# Fitting a minibinder to a DinB-like protein

This site on a DinB-like domain-containing protein from Bacteroidota mixes oily side chains, charged groups and exposed loop backbone. A binder has to cover the greasy parts while offering partners to any polar atoms it takes away from water.

The target sequence is: MLRMVDIIHHRESIFEQLRKLDADKKPEFGVMTPQHMVEHLAYVVRFSNGKLPQKLHYRDEKAEKFKQYTIYTDRELMPGFKAPMLGDEPARLVHTDINAALANLHQELEDFDAFFANMPDAKPVSPTLGELDYKEWVIFHNKHFKHHLKQFGLA

The starting minibinder, 84 residues long, is: SETARDILRRAYEAASARIPAERKERLREPYLMYIDFLKQVGDDGEITEEAMEAALLVVLAELDPNADSDIKARKGSRVADYYI

This is the structural model for those sequences.
């Protein structure tokens, strides 16, 4: 129960489930394979850990409305709205298999922890929400991970 | 926005045509969820009829575990992977 609300702080449970995921499992929605999904999560974590800085793609007023909806309500992420940095096709896979992709995702989350431990006042930019502090990024990642876990029947 | 409402309305009609007639009322809840979302965040050209049709069917499949495989089928679009 609490683990599904705070995935980022209880991440090892999710990695136990992800390691059991059949690499060929069909998604409940969308076009991603399990490895595409894992690599997508890692890509987005890099926005928040200093390794892949982003610029805001929305006007400040829109980003603020989107931030209020996404971070400061109980609502889940709604499918069907394209994030502006995403192309029309799933990104090309970088890792040799899903286990390598999972190891990379785990590392990106450790780097997220280290980044904010070293720079606790940092506000890395979300391309749709604007500047987010540590707690706001945790809320976003929890909702984002939950969305994609639902994609494969794990949430 | 009135334009976003028109897009979502057409998407609702298109999604309705893809499911059995007796299930069409079940799309009402997903439709109202997107209406509420648009009221809060506004419309700025980020939605399309195709994207919203697919999204409505995805949400319907989540709310109705007996949805058939066609409701879960995607249209070969990034729509259901996005925005997450």
């Amino acid at each position: 129960m609490l683990r599904m609300v705070d995935i980022i702080h209880h991440r090892e449970s999710i990695f136990e489930q992800l390691r059991k995921l059949d690499a060929d499992k069909k998604p409940e929605f969308g076009v991603m394979t399990p490895q595409h999904m894992v690599e997508h999560l890692a890509y987005v974590v890099r926005f928040s850990n200093g390794k892949l800085p982003q610029k805001l793609h929305y006007r400040d007023e829109k980003a603020e409305k989107f931030k209020q909806y996404t971070i400061y309500t109980d609502r889940e992420l709604m499918p069907g709205f394209k994030a502006p940095m995403l192309g029309d096709e799933p990104a090309r896979l970088v890792h040799t298999d899903i286990n390598a992709a999972l190891a990379n995702l785990h590392q990106e989350l450790e780097d997220f922890d280290a980044f904010f431990a070293n720079m606790p006042d940092a506000k890395p930019v979300s391309p749709t929400l604007g500047e987010l502090d540590y707690k706001e990024w945790v809320i976003f990642h929890n909702k984002h991970f939950k969305h994609h876990l639902k994609q494969f029947g794990l949430a | 926005s009135e334009t976003a409402r028109d897009i979502l309305r057409r998407a609702y009609e298109a999604a309705s045509a893809r499911i059995p007639a007796e299930r069409k009322e079940r799309l009402r809840e997903p439709y109202l969820m997107y209406i509420d979302f648009l009221k809060q965040v506004g419309d700025d050209g980020e939605i399309t009829e195709e994207a919203m049709e697919a999204a409505l069917l995805v949400v319907l499949a989540e709310l109705d575990p007996n949805a058939d495989s066609d409701i879960k089928a995607r249209k070969g679009s990034r729509v259901a992977d996005y925005y997450i």

All structures and outcomes here are computed predictions, with no experiment behind them. Each set of binder mutations is made on the working design, the best so far, and is kept only if it scores above it.

## Helices and the terminal loop

How does A51Q/K72G fare? It scores below the starting design. In binder helix 3, A51 grazes the target's G80, and the longer glutamine adds only glancing contact with target F81 and K82. Neighboring binder M52 loses its packing against G80. Position 72, in helix 4, makes no lasting contact either way.

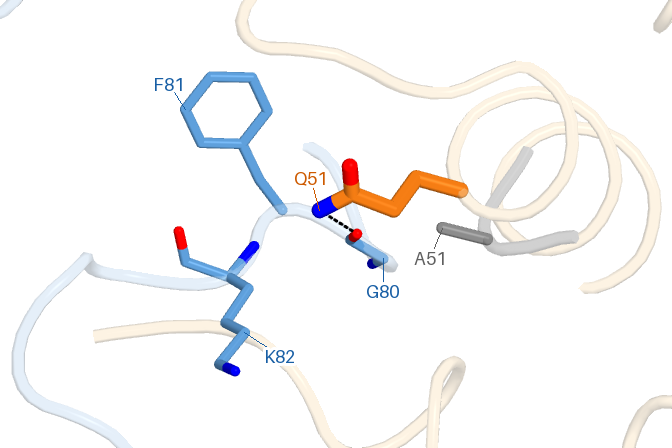
A51Q near target G80, F81 and K82, with the old side chain gray, the new one orange and target residues blue. Dashes in these pictures mark polar contacts in a single prediction; the text follows the consensus of the predictions, so the two can differ.

What about M33L/A80Y/Y82R? This design scores far below the working design and cannot be placed reliably on the target. Originally, M33 in binder helix 2 rests against target M78, while in the terminal loop A80 makes faint contacts and Y82 meets target L86. Arginine may suit that leucine poorly, though any of the three mutations could be responsible.

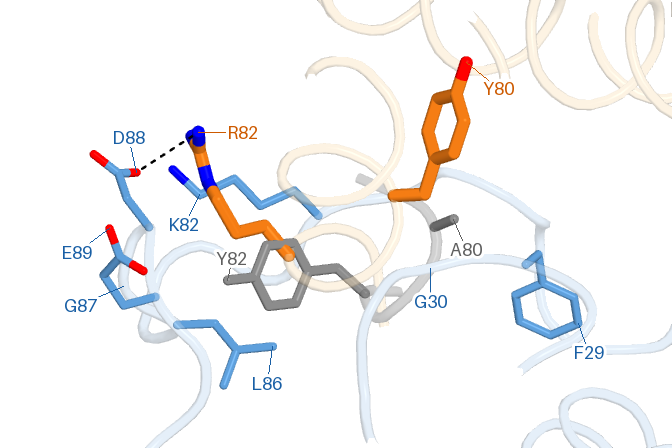
Y82R and A80Y, with target F29, K82 and L86.

Where does D36H/M52A/V79T land? Far below the working design, with no dependable binding geometry. Histidine removes the negative charge that binder D36 pairs with target R75, and alanine lacks the reach of binder M52 toward target G80 and F81. Binder V79 only brushes those last two residues.

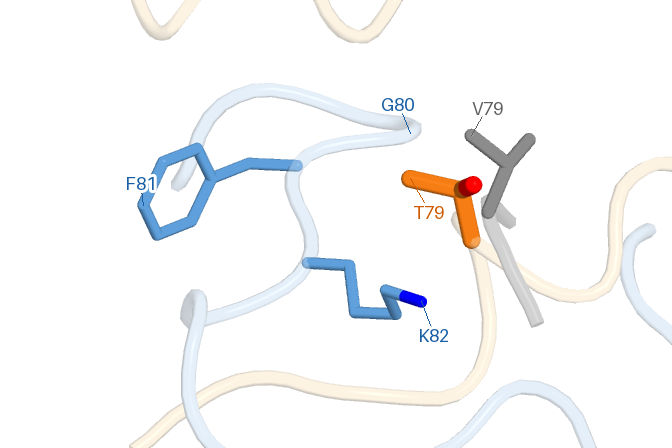
V79T beside target G80, F81 and K82.

What does V59W/D81N/Y83V do? It scores below the working design, and its placement is uncertain. Before mutation, binder V59 touches target P79, D81 hydrogen-bonds to target Q151 and the V31 backbone, and Y83 lies against target F66, F81 and K82. Crowding, lost charge and a missing ring are all plausible costs.

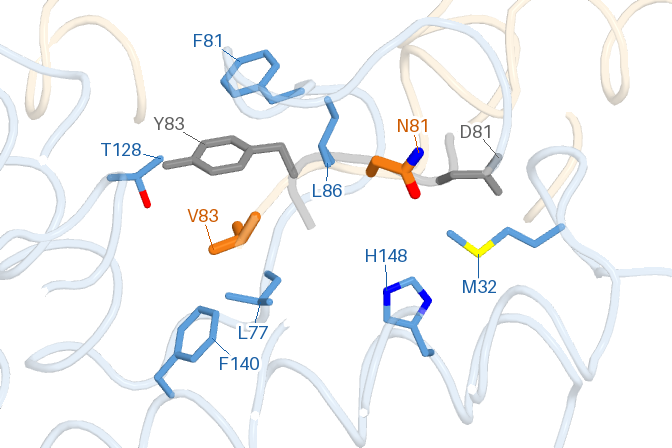
Y83V and D81N among target M32, L77, F81 and H148.

And R74I/G76A/A80P? It scores above the working design and takes its place. Binder position 74 gives up a faint contact with target G30, but A76 gains a backbone-to-backbone hydrogen bond to that glycine. Position 80, previously a marginal contact, now nestles against target G80 and K82. Alanine and proline restrict the backbone more than the residues they replace, so together they may steady the loop.

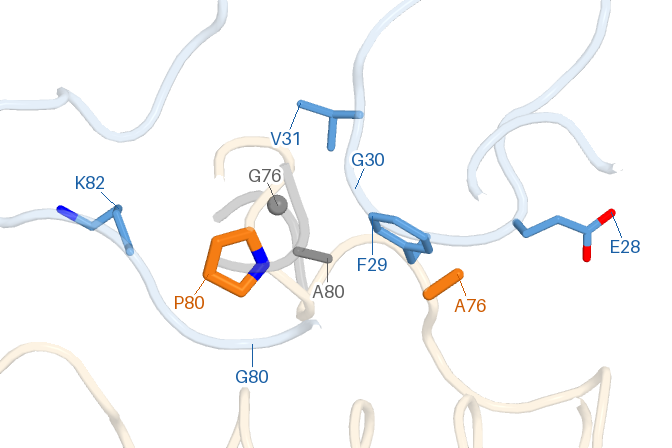
A80P and G76A, with target F29, G30, G80 and K82.

## Along the target's loops

How does V79Y/Y83L compare? It scores far below the new working design, without a clear binding position. In the working design, binder V79 now sits against target F29 and P79 and shares a backbone hydrogen bond with G30. Binder Y83 contacts target F66, L77, M78 and F81. Tyrosine may overfill the first site, and leucine may underfill the second.

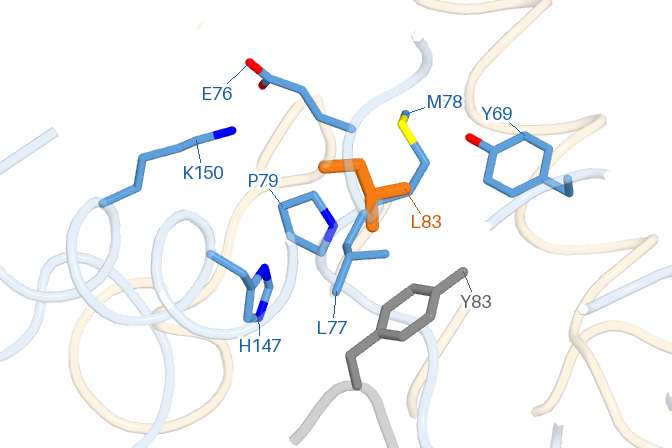
Y83L overlaid on the earlier design's pose, near target L77, M78 and P79.

What comes of K24R/L57R/P80A? The score falls far below the working design's, and no reliable complex emerges. Binder positions 24 and 57 have no consistent target contact beforehand, whereas P80 meets target G80 and K82. The starting design docks with alanine at 80, so the reversal alone seems an incomplete explanation; arginine at 57 might disturb the binder's fold.

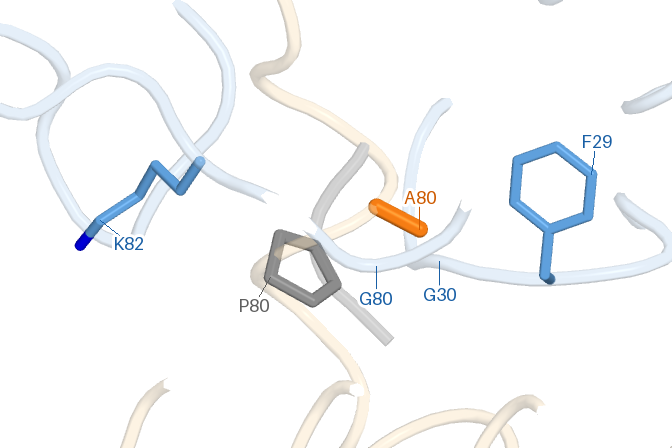
P80A alongside target F29, G30, G80 and K82.

What happens with A55S/V79L? The pair scores far below the working design. Binder A55 only skims target P79 and G80, while serine gains a hydrogen bond to the G80 backbone. However, binder L79 touches target G80 in place of valine's contacts with F29, P79 and G30, and binder E46 and M52 lose packing too. One new hydrogen bond apparently cannot repay those losses.

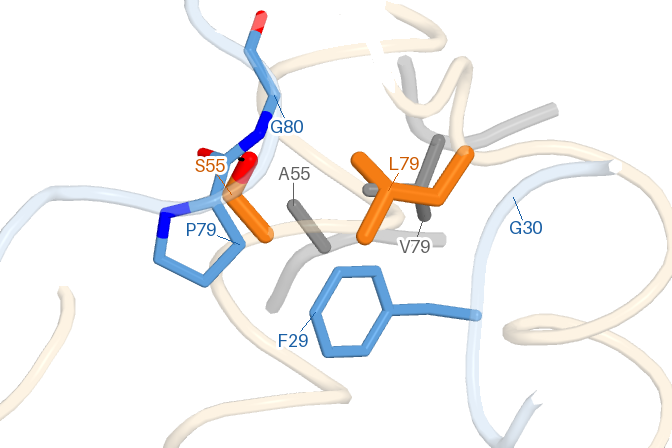
V79L and A55S near target F29, G30, P79 and G80.

## Aromatic surfaces and charged edges

How does Y34F/F37S/E62D perform? It scores far below the working design, leaving the docking unresolved. Phenylalanine lacks the hydroxyl of binder Y34, which hydrogen-bonds to the target's P79 backbone. Serine removes the F37 ring from target F66, Y69, M78 and F81. Aspartate shortens binder E62, the salt-bridge partner of target K150. Their separate costs are unknown.

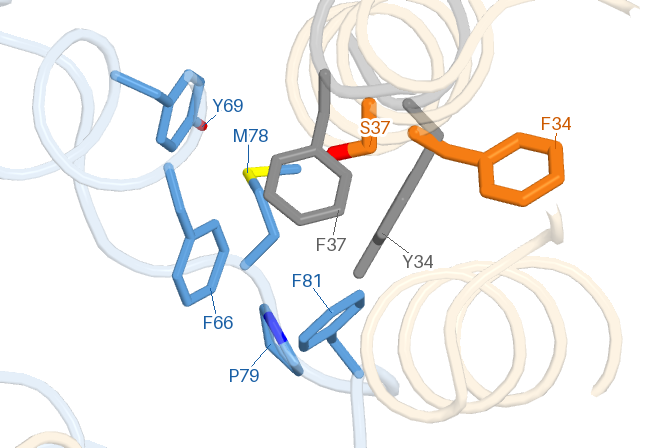
F37S and Y34F on the earlier design's pose, with target F66, Y69, M78, P79 and F81.

What about D36E/D44Y/D81F? It also scores far below the working design and has no trustworthy placement. Binder D36 and D44 form salt bridges with target R75 and K62, respectively. Binder D81 hydrogen-bonds to target Q151 and the backbone of V31 and M32, a polar setting that probably suits phenylalanine badly.

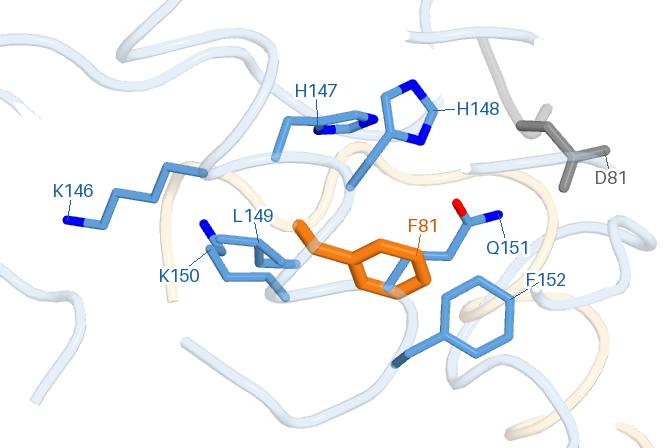
D81F superimposed on the earlier design's pose, near target H147, K150 and Q151.

Where does A55Q/V79T rank? It scores far below the working design, with its orientation in doubt. Glutamine may crowd the spot where binder A55 approaches target P79 and G80. Threonine keeps valine's branched shape, but brings a hydroxyl to a nonpolar contact with target F29 and P79.

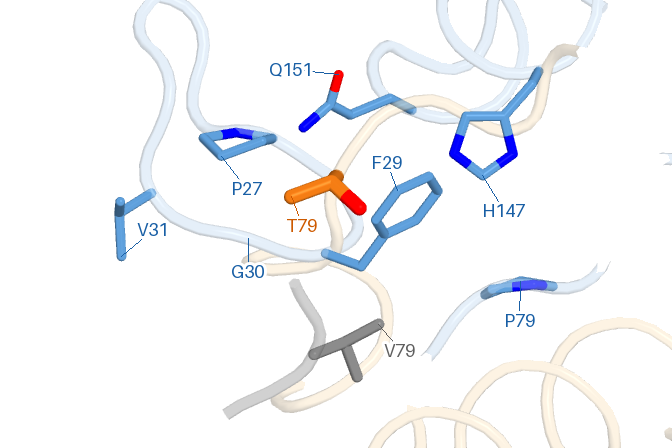
V79T laid onto the earlier design's pose, beside target F29, G30 and P79.

And G42Q/A55K/V58F? This design scores far below the working design and finds no convincing fit. Binder G42 lies at the fringe of target K62, A55 near target P79 and G80, and V58 against target F29. All three residues grow, so crowding is a reasonable guess.

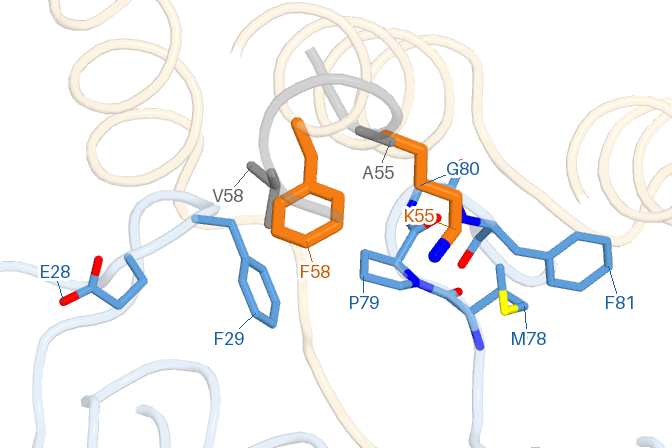
V58F and A55K on the earlier design's pose, with target F29, P79 and G80.

What does D44R/D81A change? The score drops far below the working design's, and the arrangement becomes uncertain. Arginine reverses the charge that binder D44 offers target K62. Alanine strips away the D81 carboxylate beside target V31, M32 and Q151. Either loss could explain the result.

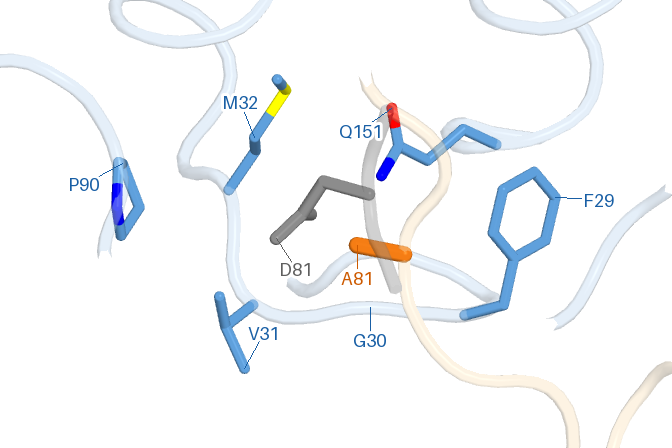
D81A with target G30, V31, M32 and Q151.

## Helices 2 and 3 and their connecting loop

How does Q40R/G45F fare? It scores far above the working design, and both mutations carry forward. Binder G45 has no steady partner, but phenylalanine reaches target Y58, K62 and F81. Binder R40 keeps glutamine's contact with target Y69, although it sits near the like-charged R75. Binder Y34 and I47 gain packing against target F81, and D44 adds a backbone hydrogen bond to target K62, while binder E46 loses its links to target Y58, K62 and F81. The added ring is a plausible contributor, but neither mutation is tested alone.

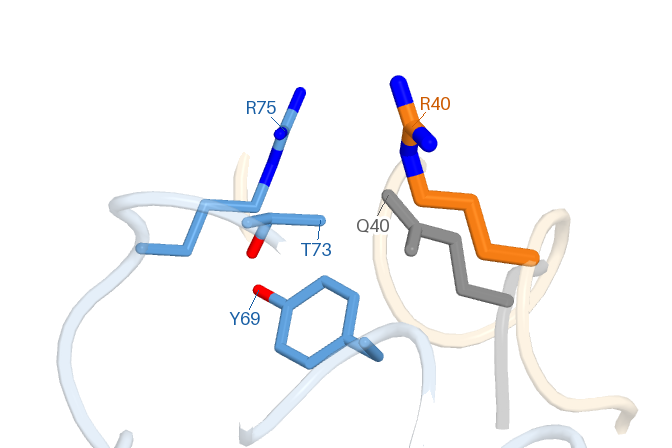
Q40R beside target Y69, T73 and R75.

What comes of T48S/V58T/S77G? It scores below the updated working design. Binder position 48 still lacks a stable contact, 58 still meets target F29, and 77 still grazes target G30 and V31. Elsewhere, binder A76, D81 and Y82 lose packing against target F29, V31 and H40, respectively, perhaps because glycine loosens the terminal loop.

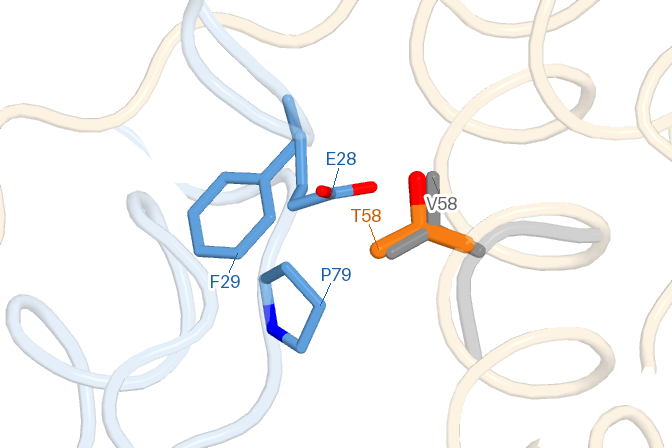
V58T near target E28, F29 and P79.

How does F45Y/I47K compare? It scores far below the working design and cannot be positioned with confidence. Binder F45 and I47 both lean on target F81. The mutations bring a hydroxyl and a positive charge to this oily contact, where shedding water is probably costly for them.

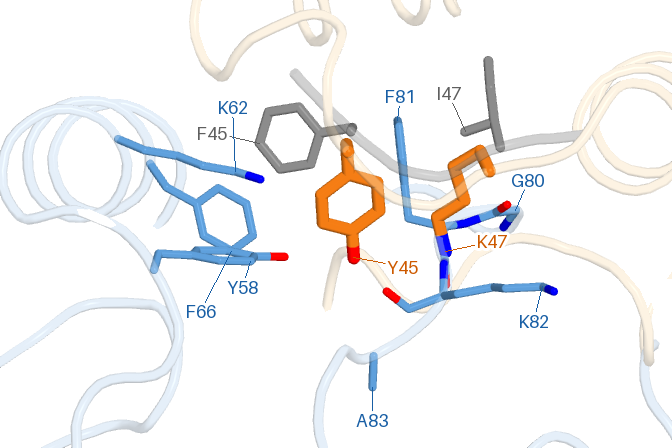
F45Y and I47K overlaid on the earlier design's pose, with target Y58, K62, F66 and F81.

## The whole interface

The best design combines R74I/G76A/A80P with Q40R/G45F. It scores far above the start, and its interface is predicted with confidence.

Its sequence is: SETARDILRRAYEAASARIPAERKERLREPYLMYIDFLKRVGDDFEITEEAMEAALLVVLAELDPNADSDIKAIKASRVPDYYI

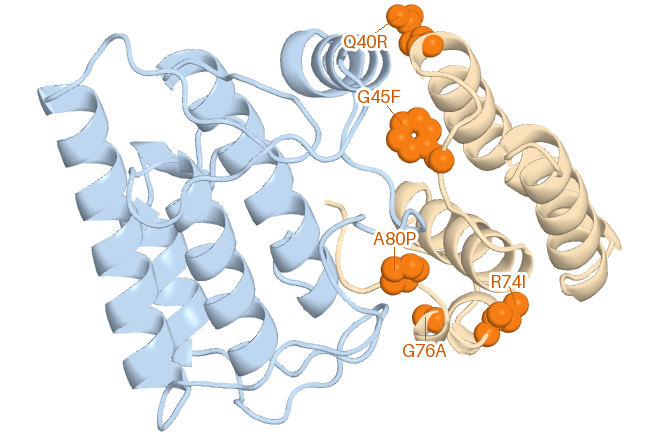
The final complex, with the target pale blue, the binder pale orange and side chains that differ from the start as orange spheres.

The predictions favor broad hydrophobic coverage of target Y58, F66, Y69, M78 and F81, supplied by the binder's aromatic Y34, F37, F45 and Y83, with V41 and I47 alongside. Near target F29, P79 and G80, they favor compact nonpolar residues such as binder A55, V58, V59 and V79.

In the preferred terminal loop, binder A76 and V79 form backbone hydrogen bonds with target G30, proline occupies position 80, and D81 anchors a polar network. Binder D36, D44 and E62 provide acidic partners for the target's arginines and lysines.

Designs that enlarge the compact residues, remove those acids or aromatic rings, or put polar groups into oily contacts score lower. Because the mutations always come in groups, these patterns are firmer than the verdict on any single position.